The binder covers a surface of a NUDIX hydrolase from the Parcubacteria group that is built from strands, their connecting loops and the edges of helices. Exposed hydrophobic side chains lie there among charged and polar ones. The binder, a 92-residue miniprotein, meets this surface mainly with its second and third helices.

Target sequence: MSDDIPQFGIKPELGYTERRCVYAIVFDDTDRLLVLKVNGVFHLPGGGIEADEDPETAVMREAEEEAGCEISDLQFLGKANQFFLKSDQCPLNKLGIFYRARLKQIDPSKGIEESHEVCWLTPEDFIRVPSGEFQKWAVKKSLLD

Starting binder: QKYRLELKQEGDVLIVINGKEFKTLEEIKAYLKQVAKENKDVEVLVKYYEQVQRAIDIEEAKGNEKIVKLLKEIQSIVFSLIEGIFEDKFGQ

Predicted complex (target, then binder):
Amino acid sequence: MSDDIPQFGIKPELGYTERRCVYAIVFDDTDRLLVLKVNGVFHLPGGGIEADEDPETAVMREAEEEAGCEISDLQFLGKANQFFLKSDQCPLNKLGIFYRARLKQIDPSKGIEESHEVCWLTPEDFIRVPSGEFQKWAVKKSLLD
Amino acid sequence: QKYRLELKQEGDVLIVINGKEFKTLEEIKAYLKQVAKENKDVEVLVKYYEQVQRAIDIEEAKGNEKIVKLLKEIQSIVFSLIEGIFEDKFGQ
Repeated sequence: MSDDIPQFGIKPELGYTERRCVYAIVFDDTDRLLVLKVNGVFHLPGGGIEADEDPETAVMREAEEEAGCEISDLQFLGKANQFFLKSDQCPLNKLGIFYRARLKQIDPSKGIEESHEVCWLTPEDFIRVPSGEFQKWAVKKSLLD
Repeated sequence: QKYRLELKQEGDVLIVINGKEFKTLEEIKAYLKQVAKENKDVEVLVKYYEQVQRAIDIEEAKGNEKIVKLLKEIQSIVFSLIEGIFEDKFGQ
């Protein structure tokens, strides 16, 4: 019997759209997690997969764009999904693909996402701040290795 | 006073938000959707998230598993709406 992909968030009653997303779990030498902060909300480096883009290419691109971060040695960690409500639009199910990756180098000043602040959190802190449930799941899973 | 969210287990009331009593998750979701609609920035929802997290910490320490589960459901609604605002703003 195989494990199902974890599904977080509240299932919408009528319908939803889907979006394939990728995320990177990257630790520094002191076991702090690379995280992006936007307006008091926290997320792993990542985002939507572009047309004709494979997941590993997408996650490397997002790390560079958001954090000025070069990653390597990607290891597939797992998949997890999350429903997101909207106030007056069709809900979204993010289909998350998670990789653990090695930090090669980082220069936050080279990131091109203007509102993203690079910060380093312990896994315990990331689990407690405003962040996605499926991302918290992935971080916890990464600690079991 | 403003932007306050308090756990209240008296009678059939689940929580109080800004002095308003709520009895069901459906009522809470409807109210929070309105908050998200009125607030283009996520500041208010982030404050609710943090207050719910503090309540989770307290109730976990007491071993109140059913209340913790309820609080986590409320927190999931709050974060879902935060992310919805980001999707509208950044398209990600």

All structures and binding verdicts here are computed, not measured. Each trial mutates the baseline, the best binder so far, and is judged against it.

Trial 1 puts leucine in place of Glu83, on the binder's third helix, and is predicted to be beneficial. The glutamate packs against target Phe84 and forms a salt bridge with target Lys94. Leucine gives up the bridge but keeps the packing, which suggests that a nonpolar neighbor for the aromatic ring is worth more here than the charge pair. Leu83 joins the baseline.

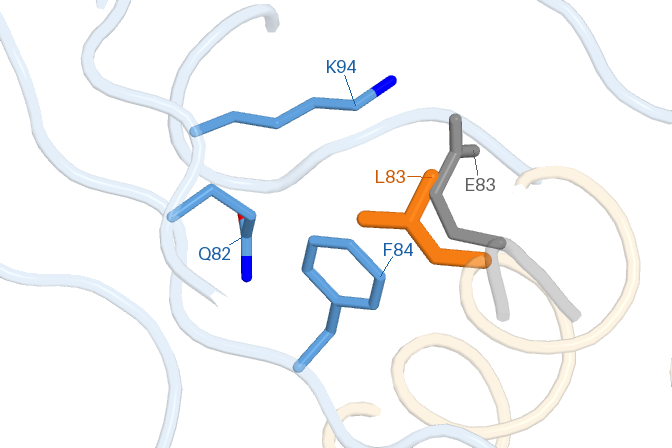
Leucine in place of Glu83 near target Gln82, Phe84 and Lys94, with the old side chain gray, the new one orange and target residues blue. The close-ups each come from a single predicted structure, whose polar contacts are dashed; a bond that most other predictions lack is treated as absent in the text.

Trial 2 combines aspartate in place of Asn18 with methionine in place of Phe86, a pair expected to help. Position 18, in a loop, has no lasting contact with the target either way. On the third helix, methionine rests on target Val38 and Val41 just as phenylalanine does. A flexible chain may fit the valines better, but the contacts do not settle which mutation matters. Both carry forward.

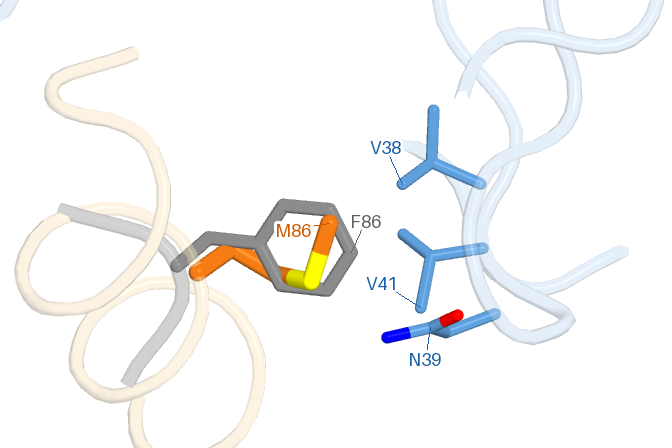
Methionine in place of Phe86, with target Val38, Asn39 and Val41.

In trial 3, serine in place of Asp57 and valine in place of Asp88 are predicted to be deleterious. Binder Asp57, on the second helix, forms a salt bridge with target Arg128, while binder Asp88, on the third, hydrogen-bonds to target Ser87. Neither replacement keeps a stable contact, so either loss could be responsible. The baseline stands.

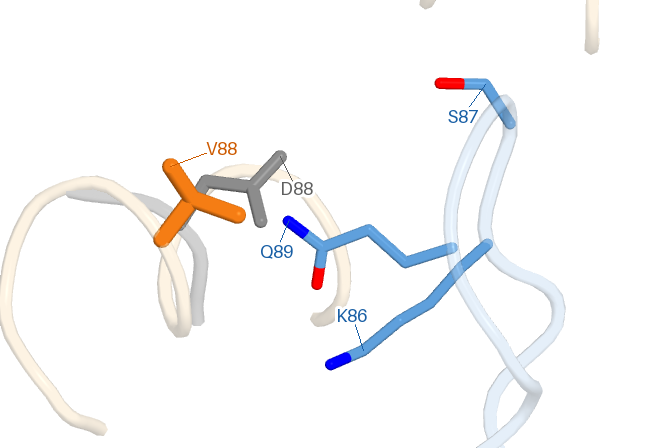
Valine in place of Asp88, with target Lys86, Ser87 and Gln89.

Trial 4 tries asparagine in place of Asp57 and tyrosine in place of Ile82, and is expected to hurt badly. Asparagine resembles aspartate in shape but lacks its charge, and the bridge to target Arg128 disappears. The third-helix tyrosine keeps isoleucine's contact with target Val41 and adds packing and a hydrogen bond to target His43. Meanwhile, binder Tyr49 loses its hydrogen bonds to target Val129 and Lys136, so the local gain may come at a cost elsewhere. Neither mutation is kept.

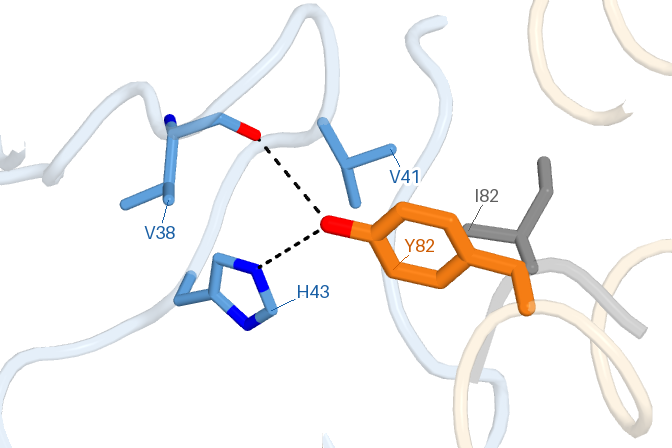
Tyrosine in place of Ile82, with target Val38, Val41 and His43.

Lysine in place of Leu83, trial 5, is predicted to be very harmful. Lysine still lies against target Phe84, but it brings a positive charge close to target Lys94. Repulsion is the likely explanation, and the baseline keeps its leucine.

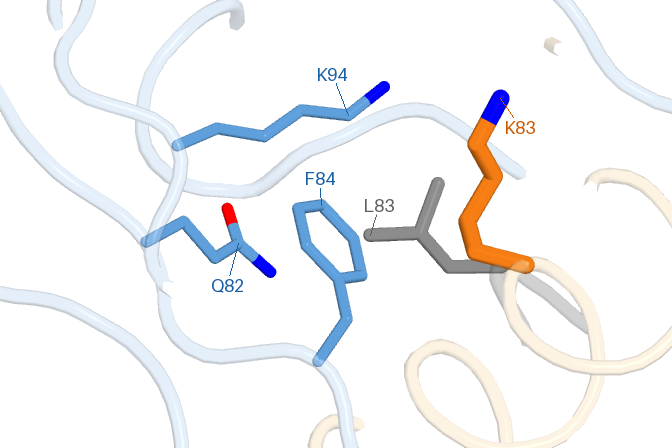
Lysine in place of Leu83, with target Gln82, Phe84 and Lys94.

Trial 6 introduces glutamine in place of Asp57 and isoleucine in place of Met86, with a strongly deleterious predicted effect. Glutamine touches target Arg128 but cannot form a salt bridge. Isoleucine, shorter than methionine and branched near the backbone, retains target Val41 but no longer reaches Val38. Either change could account for the drop, and both are discarded.

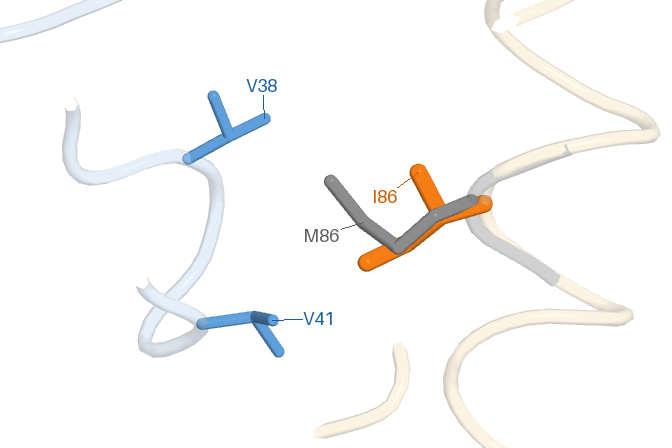
Isoleucine in place of Met86, with target Val38 and Val41.

Trial 7 changes the second helix, with threonine in place of Val46 and leucine in place of Tyr49, and is expected to hurt considerably. Valine only grazes the target, whereas threonine hydrogen-bonds to the backbone of target Asn39. Tyr49 packs on target Val129 and Pro130 and hydrogen-bonds to Lys136 and the Val129 backbone. Leucine, with no hydroxyl, retains only the Pro130 contact. That loss plausibly outweighs the new bond, and the baseline is unchanged.

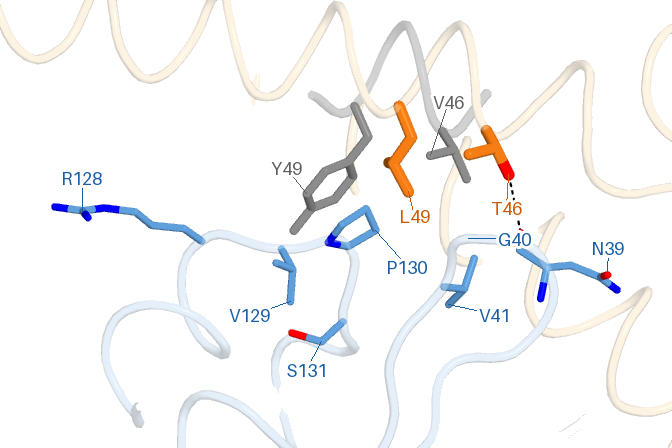
Leucine in place of Tyr49 and threonine in place of Val46, with target Asn39 to Val41 and Arg128 to Ser131.

For trial 8, leucine in place of Glu87 is predicted to be highly deleterious. This third-helix glutamate forms salt bridges with target Arg19 and Lys94 and packs against target Phe84. Leucine merely brushes target Arg19 and Leu92. The two positive side chains appear to need an acidic partner, so Glu87 stays.

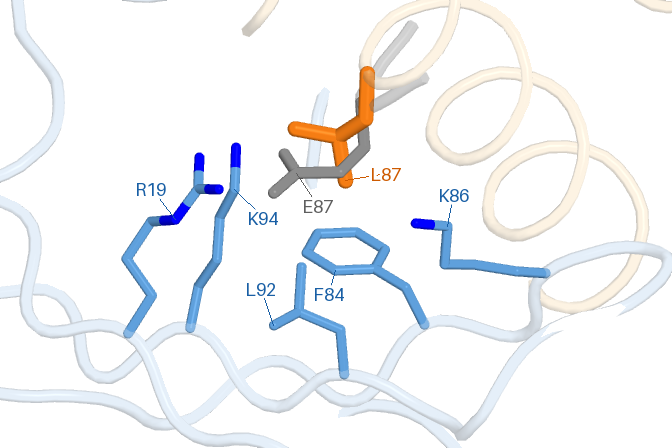
Leucine in place of Glu87, with target Arg19, Phe84, Lys86, Leu92 and Lys94.

Trial 9 pairs alanine in place of Tyr49 with leucine in place of Gly84, and the prediction is very harmful. Alanine keeps none of the tyrosine's contacts. On the third helix, leucine presses on target Phe84 and Lys86, which glycine hardly touches, and the binder shifts on the target. Losing an anchor, adding bulk in a tight spot, or both could move it. The pair is rejected.

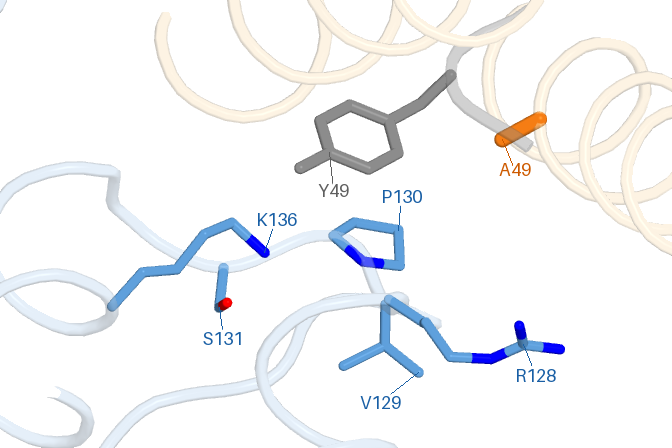
Alanine in place of Tyr49, with target Arg128 to Ser131 and Lys136.

With leucine in place of Ser80 and methionine in place of Phe90, both on the third helix, trial 10 is expected to hurt a great deal. Leucine packs on target Leu85, which serine only skims. Methionine, however, loses phenylalanine's contact with target Val38, and binder Asp88 loses its hydrogen bond to target Ser87. The helix end may be less well held, though crowding at position 80 is also possible. The baseline remains.

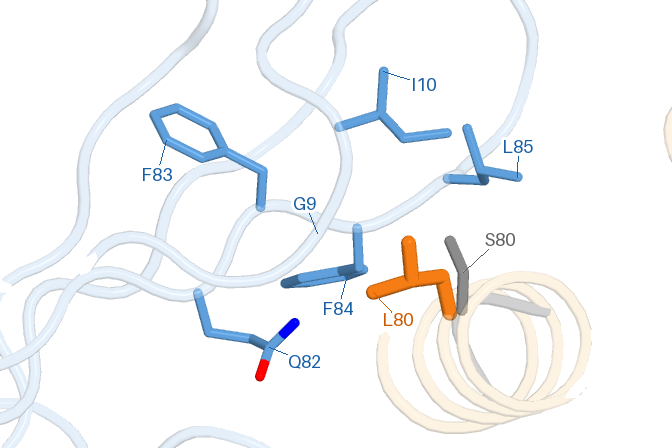
Leucine in place of Ser80, with target Ile10, Gln82, Phe84 and Leu85.

Trial 11 brings methionine in place of Phe79 and tyrosine in place of Phe90, and is predicted to be helpful. On the third helix, methionine keeps target Pro130 and Ser131 but gives up Val41 and Gly132. Tyrosine preserves an aromatic ring against target Val38. Elsewhere, binder Asp41 gains a hydrogen bond to target Asn39, binder Asp88 gains one to the backbone of target Ser87, and binder Leu83 reaches target Gln82. The interface may seat better overall, though neither mutation can be credited alone. Both enter the baseline.

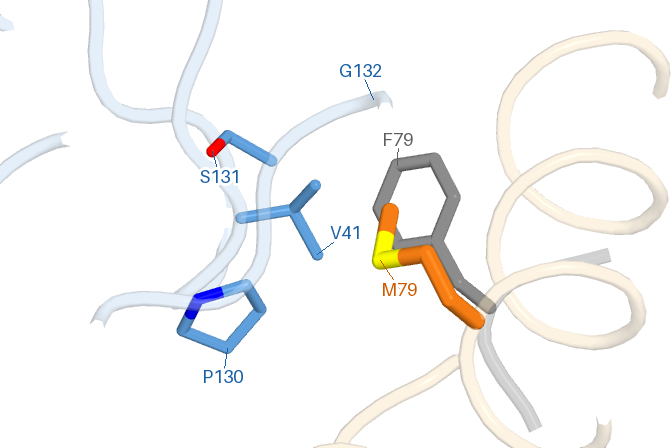
Methionine in place of Phe79, with target Val41, Pro130, Ser131 and Gly132.

In trial 12, arginine in place of Ser76 is predicted to be neutral. This third-helix serine hydrogen-bonds to target Glu133. Arginine packs against that glutamate without forming the salt bridge their charges might suggest. One modest contact seems to replace another, and serine is retained.

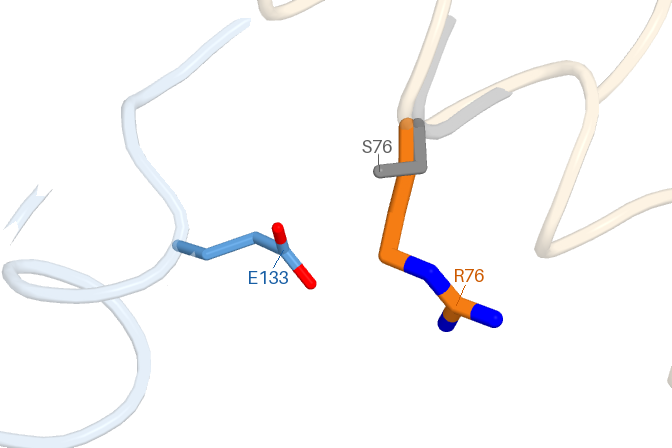
Arginine in place of Ser76, with target Glu133.

Trial 13, proline in place of Asp57 with tyrosine in place of Leu83, is predicted to be severely deleterious. Proline removes the bridge to target Arg128 and, lacking a backbone NH, may distort the helix. Tyrosine keeps target Phe84 and loses Gln82, while hydrogen-bonding to target Gln135 and the Gly132 backbone. These bonds do not rescue the pair, although tyrosine's own effect is unknown. Both are dropped.

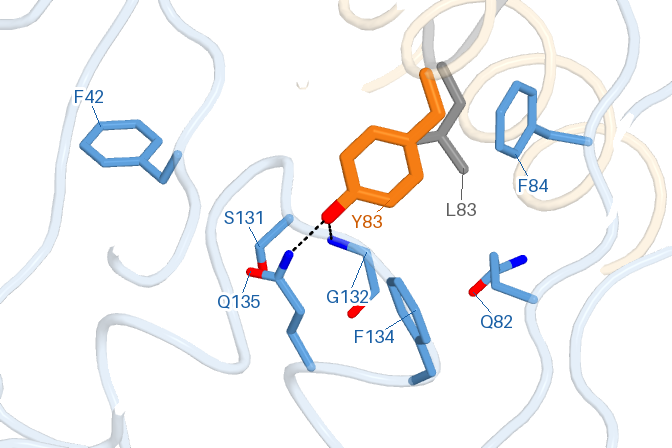
Tyrosine in place of Leu83, with target Gln82, Phe84, Gly132 and Gln135.

Trial 14 restores two starting residues, glutamate in place of Leu83 and phenylalanine in place of Tyr90, and is expected to hurt. Glutamate touches target Phe84 but loses Gln82, and this time forms no bridge to target Lys94. Phenylalanine slips off target Val38, and the hydrogen bonds to target Asn39 and Ser87 vanish. The result agrees with trial 1, though position 90 may contribute too. Leu83 and Tyr90 stay.

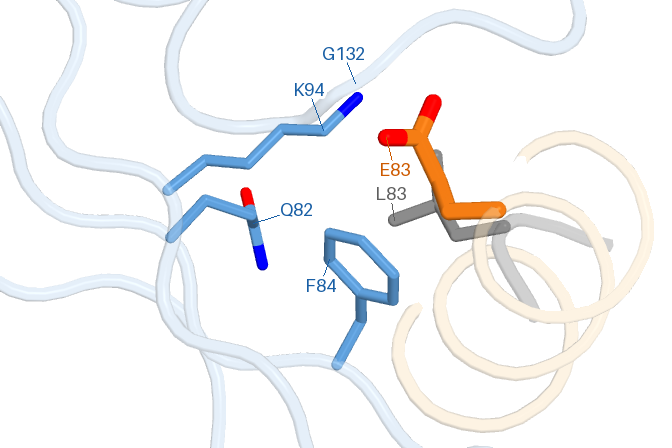
Glutamate in place of Leu83, with target Gln82, Phe84, Lys94 and Gly132.

Threonine in place of Ser76 and arginine in place of Asp88 make up trial 15, which is predicted to be harmless. Threonine loses the hydrogen bond to target Glu133. Arginine trades the bonds to target Ser87 for packing on target Lys86 and a bond to its backbone, while binder Lys37 gains a salt bridge to the target's own Asp88. Gains and losses apparently balance, leaving the baseline as it is.

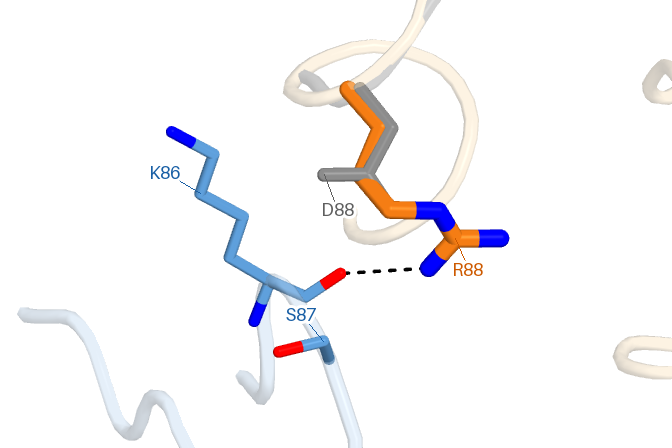
Arginine in place of Asp88, with target Lys86 and Ser87.

Trial 16 uses glutamate in place of Asp41, in a binder loop, and leucine in place of Val46, with a neutral predicted effect. Glutamate loses the hydrogen bond to target Asn39. Leucine packs on target Gly40, Val41 and Pro130, which valine only grazes, but binder Val42 loses its hold on target Asn39 and Val41. This looks like an even exchange, and neither mutation is adopted.

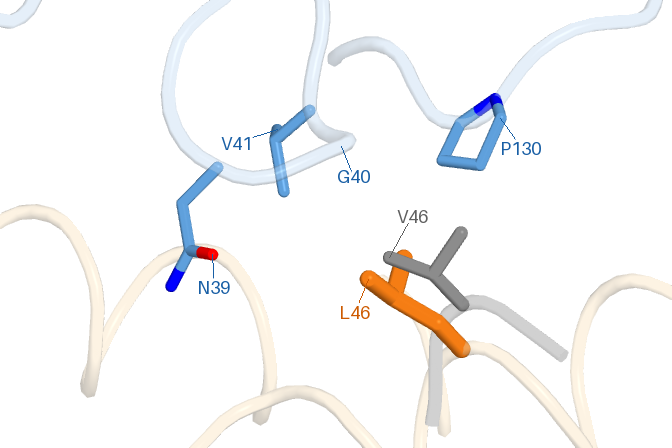
Leucine in place of Val46, with target Asn39, Gly40, Val41 and Pro130.

The best design overall comes from trial 11 and carries Asp18, Met79, Leu83, Met86 and Tyr90. Its interface is confidently modelled, and it is predicted to bind far better than the starting design.

Final binder: QKYRLELKQEGDVLIVIDGKEFKTLEEIKAYLKQVAKENKDVEVLVKYYEQVQRAIDIEEAKGNEKIVKLLKEIQSIVMSLILGIMEDKYGQ

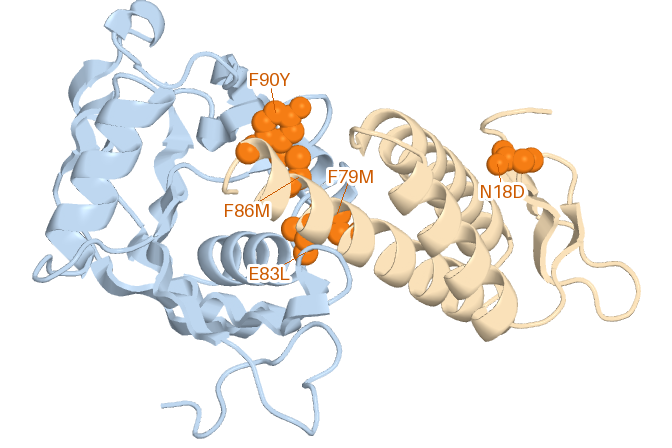
The whole final complex, with the target pale blue, the binder pale orange and side chains that differ from the start as orange spheres.

Against this target, the predictions favor nonpolar packing along the binder's third helix, supported by well-placed acids. The clearest evidence comes from single mutations: leucine at binder position 83 against target Phe84, and glutamate at binder position 87 facing target Arg19 and Lys94. Avoid charge at 83, especially positive charge, and avoid trading the acid at 87 for a hydrophobe.

Paired mutations give less certain support to binder Asp57 opposite target Arg128, and to binder Tyr49, whose ring and hydroxyl engage target Val129, Pro130 and Lys136. Every trial replacing either is predicted to be harmful. The favored design also places methionine at 79 against target Pro130, methionine at 86 across target Val38 and Val41, and tyrosine at 90 on target Val38. Binder position 76 tolerates different polar side chains, whereas extra bulk at 80, 82 or 84 appears only in pairs predicted to hurt and calls for caution.